# Editing a minibinder against CbiX

The target is the cobalamin biosynthesis protein CbiX from Gammaproteobacteria.

Target sequence: MSARETESAQDTGSVTNTGSYPGSLSTSDTCHVILLAHGSSDPHWKETFEALARPSCDANPKAVVGYMELCEPSLEQQIVRLKKEGANCIKVVPLFLARGRHLRKDVPEMLERYRKEHGISLILTPPIGEHPALAQSIKAIVDDTLKAP

Starting binder sequence: SAEEFVKRFLELLKQENFKEMIELVKPLIEGNGIDYEEVEKEAKGHSDEDFVLYMLMRLIKKVRKRQ

Predicted complex (target, then binder):
């Protein structure tokens, strides 16, 4: 219960194994990210999603795309792969506009099964439709369209 | 204006009125020289929500190429 209460003993230890201060240790345990898409049997749809995800995946090697159905790699395949690569925590970011049935029921039930089956921390974030960056992107698109010859 | 478009888009999203969102976004698709019929074909079999999302992603891709 009081595991963190070794606080008094560790400070007399010698040291400072905390980089510059305790808060910086949280960055060494950064969760991996799965960008969760519904999936499609049409390869153009899949290619469009992956092309848009690619800059994030290239800039952040802990981010990958996974699909609920209809194409690979599935959400479960990516969870298993990331666990083999050493992930302790995975954030699942739904590429959906609204919460809908998938986010109220289907995805939470899938994640609960996978937590039990694979023994890994899985965190479901709000969908991108609720992120303020979506409105900013739409505004930029409209502005660019109005300026186009 | 872009602000009016965003306001209407977000109102429709709150209502989960994806059919009206499709109609709202369609002129942006066409105004950026994207073939709407091609986009509709590629999204065949998907929900109206998926279709709106796909249209936005096609627009983002087009705008990035334009710089």
């Amino acid at each position: 219960m009081s595991a963190r209460e070794t606080e008094s003993a560790q400070d007399t230890g010698s040291v400072t194994n905390t980089g510059s201060y305790p808060g910086s240790l949280s960055t060494s345990d950064t969760c991996h990210v799965i960008l969760l898409a519904h999936g499609s049997s049409d390869p153009h749809w899949k290619e469009t999603f992956e092309a848009l995800a690619r800059p994030s995946c290239d800039a952040n090697p802990k981010a990958v795309v996974g699909y609920m159905e209809l194409c690979e790699p599935s959400l479960e395949q990516q969870i298993v792969r990331l666990k083999k690569e050493g992930a302790n925590c995975i954030k699942v970011v739904p590429l959906f506009l609204a919460r809908g049935r998938h986010l109220r029921k289907d995805v939470p039930e899938m994640l609960e099964r996978y937590r039990k089956e694979h023994g890994i921390s899985l965190i479901l974030t709000p969908p991108i439709g609720e992120h303020p960056a979506l409105a900013q992107s739409i505004k930029a698109i409209v502005d660019d369209t109005l300026k186009a010859p | 204006s872009a602000e009016e478009f965003v306001k209407r888009f977000l109102e429709l999203l709150k209502q989960e009125n994806f059919k009206e969102m499709i109609e709202l976004v369609k002129p942006l698709i066409e105004g950026n020289g994207i073939d709407y019929e091609e986009v509709e074909k590629e999204a065949k079999g998907h929900s109206d929500e998926d279709f709106v999302l796909y249209m936005l992603m096609r627009l983002i891709k087009k705008v990035r190429k334009r710089q």

All structures and outcomes here come from computation, not from measurement.

## R to A at position 64

The binder's R64, on helix 4, only grazes the target's L52 and P55. With alanine in its place, predicted affinity is about the same, so the starting design remains the incumbent, the best so far. A64 makes no lasting contact, which suggests that the arginine contributes little in this design.

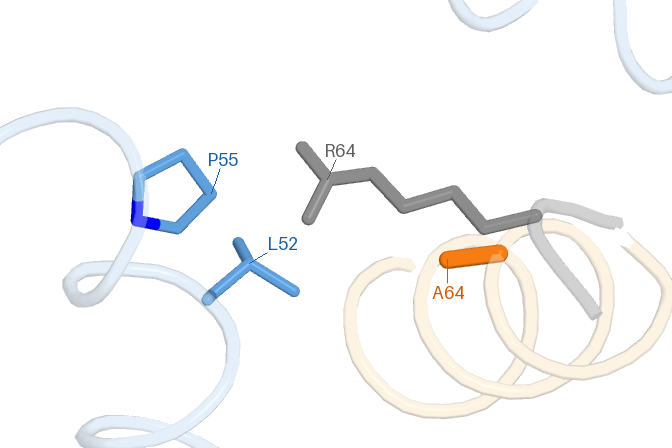
R to A at position 64 near target L52 and P55, with the old side chain in gray, the new one in orange and target residues in blue. Here and below, any dashes link polar atoms that lie close in one sampled model; the discussion ignores those that don't recur across predictions.

## E to Y at position 49

Binder E49, early in helix 4, hydrogen bonds to the backbone of target L97 and A98 and rests against L97. Predicted affinity falls sharply with tyrosine, and the mutant has no reliable bound pose. A carboxylate is well suited to accepting hydrogen bonds from a loop's backbone, and a bulky phenol probably cannot reproduce that arrangement.

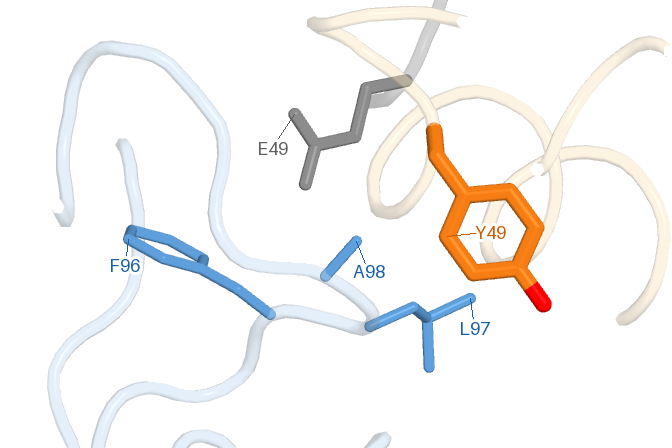
E to Y at position 49, beside target F96, L97 and A98.

## M to V at position 21, Y to P at position 54

Binder M21, on helix 2, brushes target L97, while Y54, on helix 4, lies against target W45 and T48 and hydrogen bonds to T48. The pair brings a large decrease in predicted affinity, with no convincing placement on the target. Proline removes the aromatic ring and tends to break helices, making it the likelier culprit, though neither edit is tested alone.

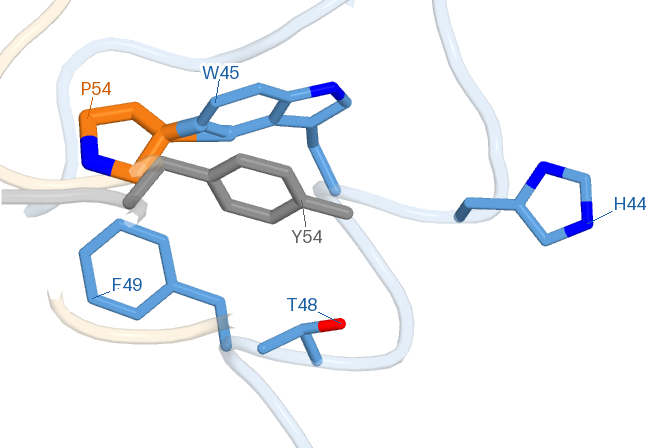
Y to P at position 54, facing target H44, W45, T48 and F49.

## V to Y at position 52

On helix 4, binder V52 sits against target L97. When it becomes tyrosine, predicted affinity falls steeply. No dependable complex emerges, perhaps because a space that suits valine cannot take a large ring.

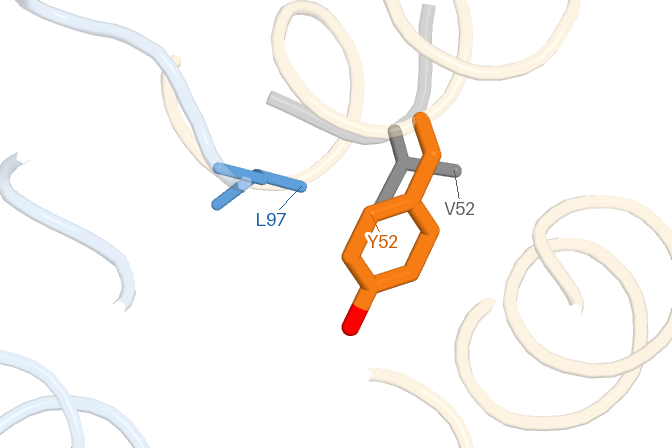
V to Y at position 52, next to target L97.

## V to R at position 63

Near the end of helix 4, binder V63 touches target I141. Predicted affinity rises with arginine, and this mutant becomes the incumbent. R63 keeps the I141 contact and forms a salt bridge with target D144; elsewhere, binder F18 meets target L97. The likely advantage is reach, since a long side chain can cover the hydrophobic I141 and still extend to the acid beyond it.

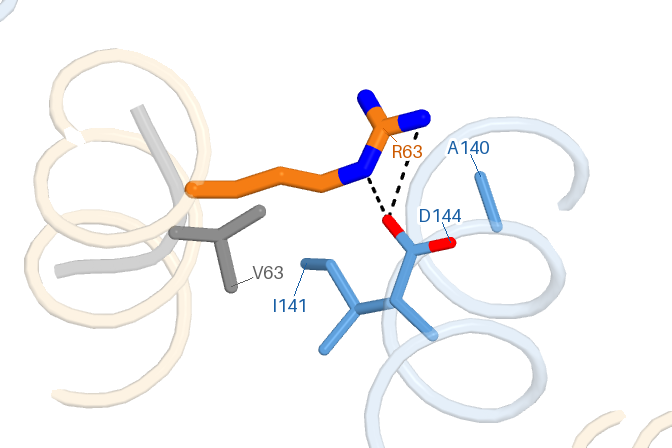
V to R at position 63, with target A140, I141 and D144.

## E to D at position 42

In the incumbent, E42 on the binder's helix 3 only skims the target's D42 and W45. Shortening it to aspartate leaves predicted affinity essentially unchanged, and the edit is not kept. The new residue touches and hydrogen bonds to target H44, but that bond may do little more than replace one to water.

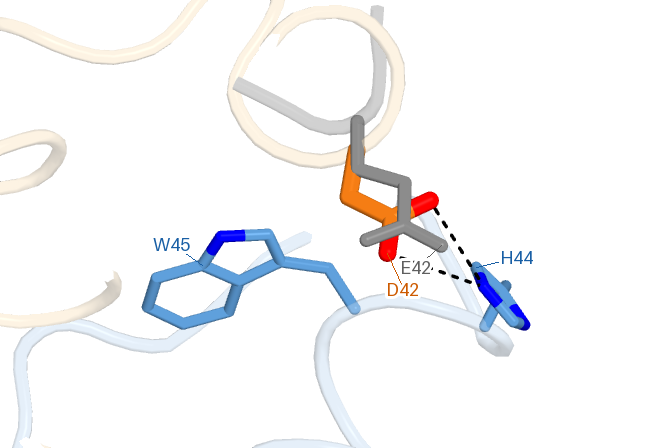
E to D at position 42, near target H44 and W45.

## L to M at position 10, L to F at position 13

Both leucines belong to the binder's helix 1, where L10 grazes target A135 and L13 leans on target L97. Predicted affinity decreases for this mutant. M10 remains marginal, while F13 reaches target L97, A98 and G129. Binder L53 gains target F96, but binder E16 and F18 lose their contacts with A98 and L97. The ring may unsettle its neighbors, although the methionine could share the blame.

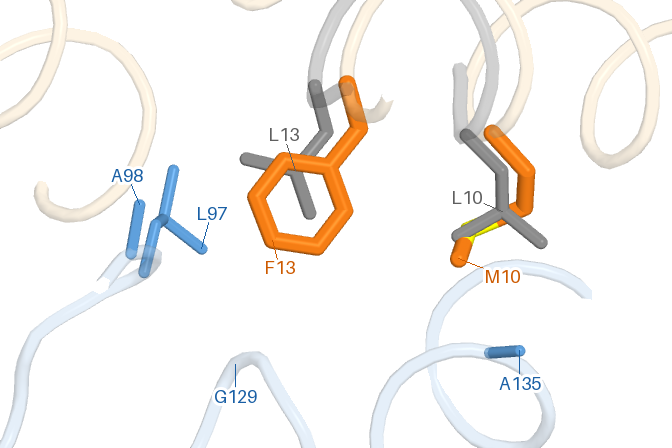
L to M at position 10 and L to F at position 13, with target L97, A98, G129 and A135.

## E to Y at position 16, N to Q at position 32

The binder's loop residue E16 touches target A98, and N32 on helix 2 hydrogen bonds to target T145. With both replaced, predicted affinity falls. Y16 and Q32 preserve those same interactions, so the contacts do not explain the loss.

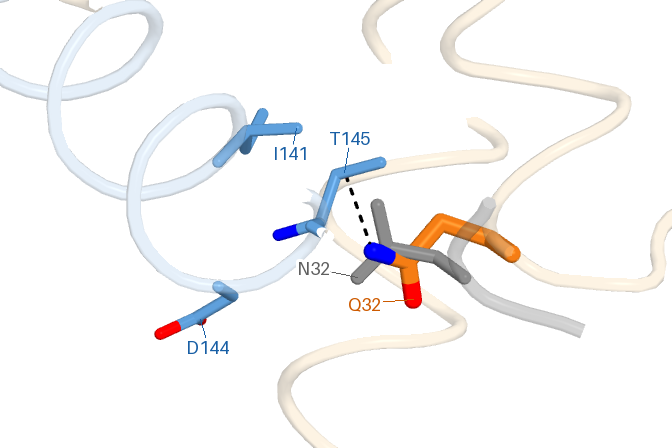
N to Q at position 32, beside target I141, D144 and T145.

## E to Y at position 3, A to V at position 43

Binder E3, on helix 1, lies against target K139, and A43, on helix 3, against target W45. Predicted affinity holds about level, and the incumbent stays. Y3 finds no stable partner, V43 still touches W45, and binder D50 loses its hydrogen bond to target H38. These losses appear tolerable, unless the valine offsets them.

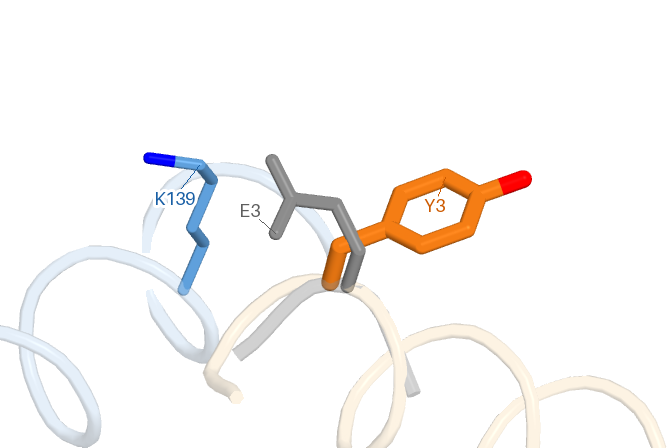
E to Y at position 3, near target K139.

## L to F at position 28, E to R at position 49

Binder L28, on helix 2, nestles against target I141, V142 and T145, while E49 holds the backbone of target L97 and A98. A large fall in predicted affinity follows. F28 loses I141, and R49, though still touching A98, trades the original hydrogen bonds for bonding to the backbone of target R99. Binder E16 and F18 also let go of that loop. Arginine donates hydrogen bonds where glutamate accepts them, a plausible cause, but F28 may contribute too.

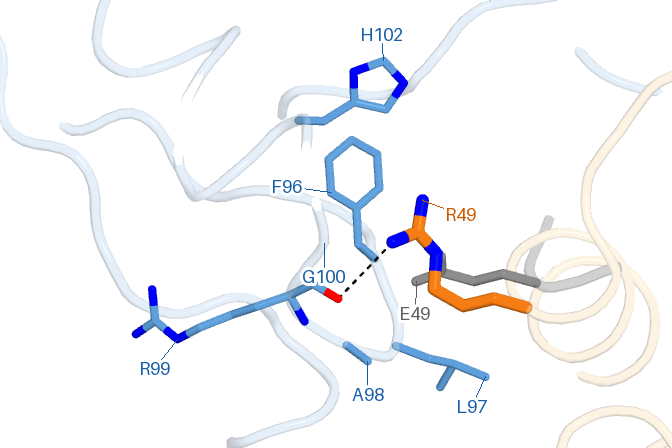
E to R at position 49, along the target stretch that includes L97, A98 and R99.

## K to L at position 61, K to A at position 62

On helix 4, binder K61 makes only glancing contact with target L52, and K62 has no consistent partner. Predicted affinity increases, and both edits join R63 in the new incumbent. L61 settles against target T48, A51 and L52, binder R64 gains a hydrogen bond to the A51 backbone, and A62 stays off the interface. Leucine probably suits this largely nonpolar patch better than lysine does, though alanine could also help by stabilizing the helix.

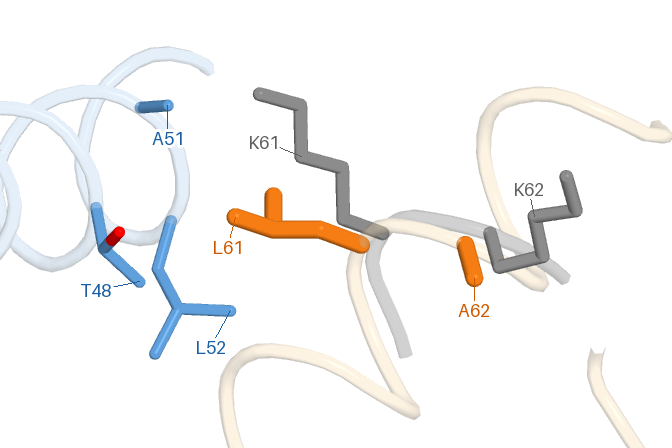
K to L at position 61 and K to A at position 62, with target T48, A51 and L52.

## R to K at position 58

Binder R58, also on helix 4, rests on target T48. Lysine makes no appreciable difference to predicted affinity and is not carried forward. It keeps the contact and adds a hydrogen bond to T48, so either long, positive side chain seems adequate.

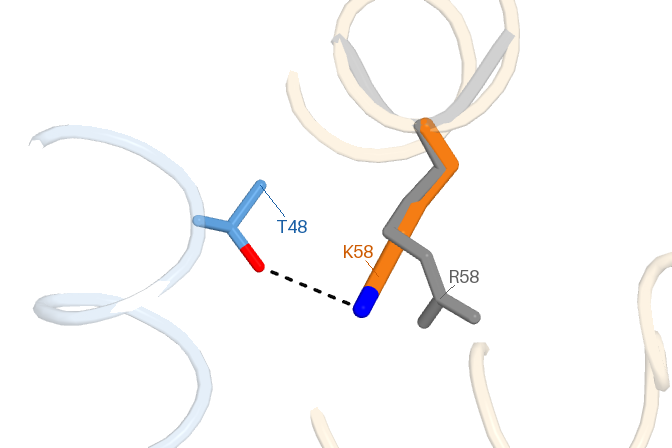
R to K at position 58, next to target T48.

## E to S at position 42, D to K at position 50

Binder E42 now touches target H44, while D50, on helix 4, contacts target H38 and W45 and hydrogen bonds to H38. Predicted affinity decreases greatly, and the binder cannot be placed with confidence. The H38 bond disappears in an earlier mutant at little cost, so lysine's length and reversed charge may matter more than that bond. A role for the serine cannot be excluded.

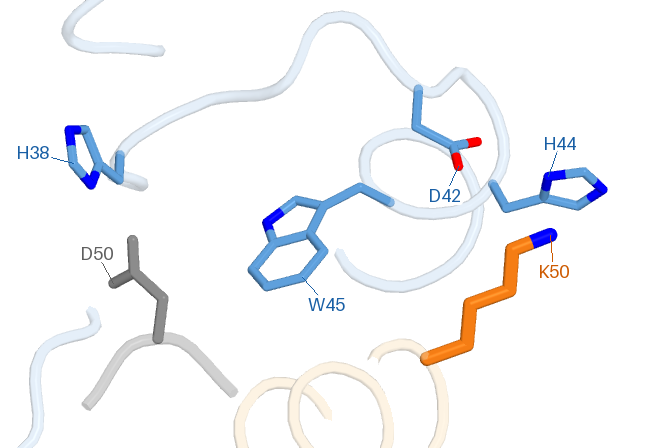
D to K at position 50, laid onto the earlier design's pose, with target H38, D42, H44 and W45.

## L to V at position 13, E to M at position 49

Binder L13 and E49 both touch target L97, and E49 also bonds to the backbone there and at A98. Here predicted affinity falls a long way, leaving no trustworthy pose. Methionine has roughly glutamate's length without its carboxylate, which points to the polar group as the important feature, although the smaller V13 may also cost packing.

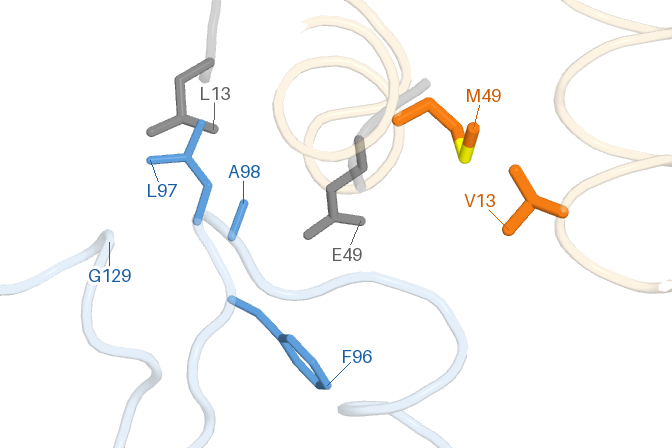
L to V at position 13 and E to M at position 49, with target F96, L97, A98 and G129.

## G to A at position 31, L to F at position 53

Binder G31, on helix 2, just reaches target T145, and L53, on helix 4, sits against target F49 and L97. Predicted affinity scarcely moves, so the incumbent stands. A31 remains peripheral, while F53 adds target L95, F96 and I128. Meanwhile binder E16 loses target A98 and binder L61 loses target L52, so the gains and losses may cancel.

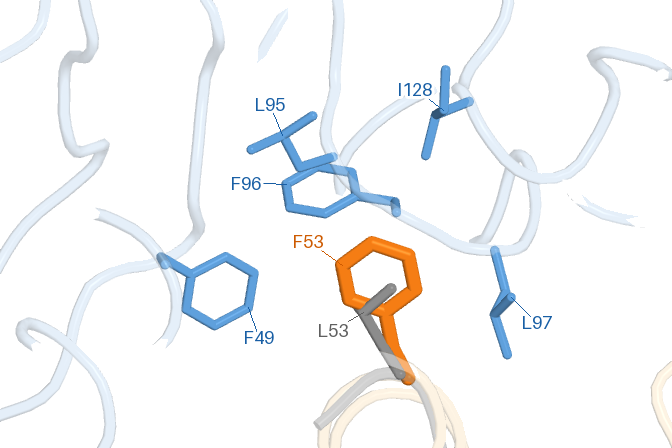
L to F at position 53, among target F49, L95, F96, L97 and I128.

## E to N at position 49, R to M at position 63

Binder E49 grips the backbone of target L97 and A98, and R63 lies along target A140, I141 and D144, forming its salt bridge with D144. The result is a steep decrease in predicted affinity, with no well-defined complex. Either edit could contribute, but every mutant lacking E49 fares similarly, suggesting that the shorter, neutral asparagine is a poor substitute.

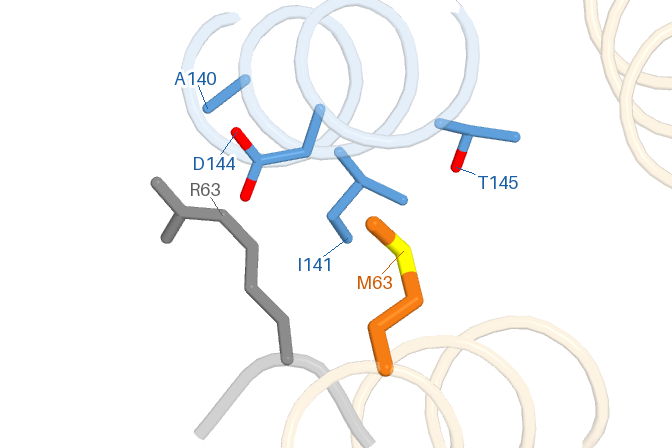
R to M at position 63, beside target A140, I141, D144 and T145.

## A to S at position 2, G to A at position 31

At the start of helix 1, binder A2 touches target V142, while G31 grazes target T145. Predicted affinity rises, and the incumbent takes on both edits. S2 keeps V142, contacts target K139 and hydrogen bonds to target D143, whereas A31 still only brushes T145. The new hydroxyl is an appealing explanation, but it is not tested alone, and replacing glycine with alanine may steady helix 2.

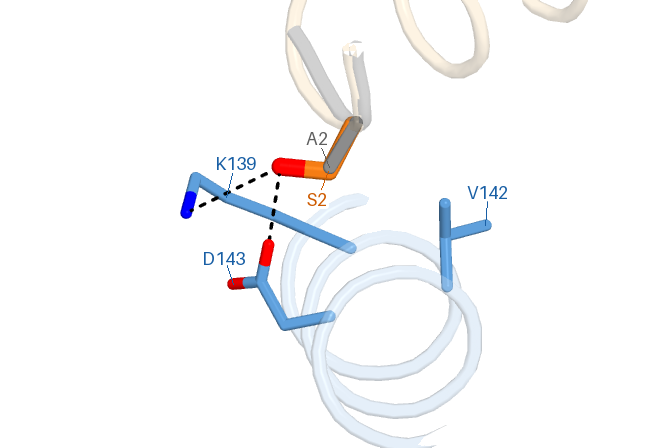
A to S at position 2, with target K139, V142 and D143.

## F to L at position 9, R to F at position 63

Binder F9, on helix 1, presses on target I138, and R63 spans target A140, I141 and D144. Predicted affinity stays much the same, and neither edit is kept. L9 and F63 touch the same residues as their predecessors, and binder R66 takes over the salt bridge to D144. Position 63 thus seems able to do without a charge, at least when its side chain is large and a neighbor supplies one.

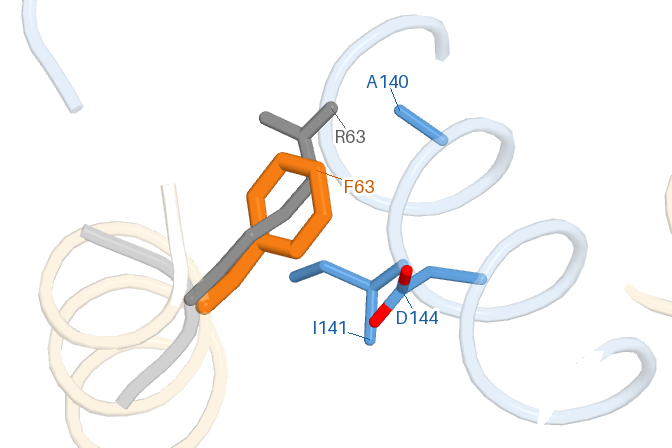
R to F at position 63, against target A140, I141 and D144.

## L to W at position 28, L to R at position 59

Binder L28 contacts target I141, V142 and T145, and L59, on helix 4, also meets I141. Predicted affinity falls heavily. W28 loses I141, while R59 keeps it and hydrogen bonds to T145. The hydrogen bonds from binder N32 to target T145 and from binder Y54 to target T48 disappear. Extra bulk and a charge probably disrupt this hydrophobic cluster, though their effects cannot be separated.

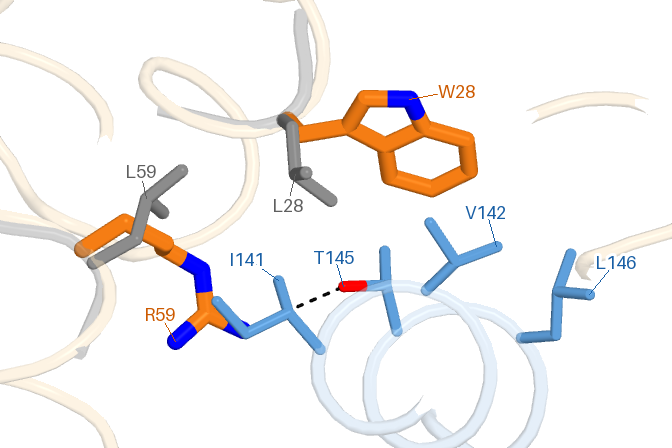
L to W at position 28 and L to R at position 59, with target I141, V142, T145 and L146.

## What CbiX wants from a binder

The best design overall carries A to S at position 2, G to A at position 31, K to L at position 61, K to A at position 62 and V to R at position 63. Predicted affinity increases greatly over the start, and the interface is modelled with confidence.

Final binder sequence: SSEEFVKRFLELLKQENFKEMIELVKPLIEANGIDYEEVEKEAKGHSDEDFVLYMLMRLILARRKRQ

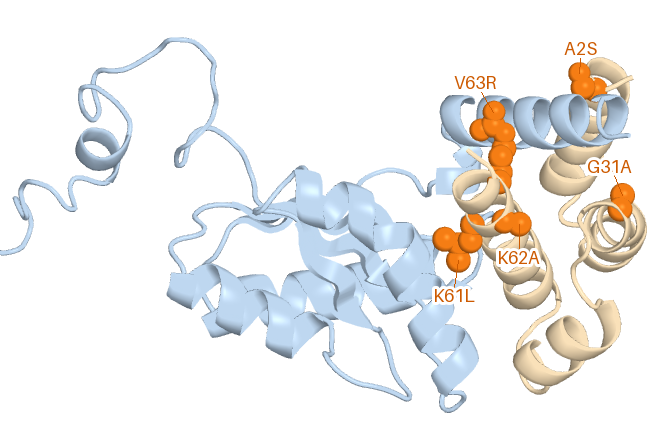
The final complex, with the target in pale blue, the binder in pale orange and side chains that differ from the start as orange spheres.

The predictions most consistently favor glutamate at binder position 49, bonded to the backbone of target L97 and A98. Around L97 they favor compact hydrophobic residues, the binder's V52 and probably L13, while position 53 appears to accept leucine or phenylalanine. Binder D50 and Y54, facing target H38, W45 and T48, look worth keeping, although that evidence comes from paired edits.

Further along, the predictions favor leucines at binder positions 28 and 59 against target I141, and a long side chain at 63 that reaches target D144, with a positive charge there or nearby. The improved designs also place a leucine at 61 over target T48, A51 and L52, and a small hydrogen bond donor at 2 beside target D143, each introduced with a companion edit.

They argue against replacing E49 or putting a large ring at 52 and, less directly, against proline in helix 4, positive charges at 50 or 59, and aromatic bulk at 28. Added contacts alone do not reliably raise predicted affinity: the gains come with edits at the margins of the interface that leave its central interactions in place.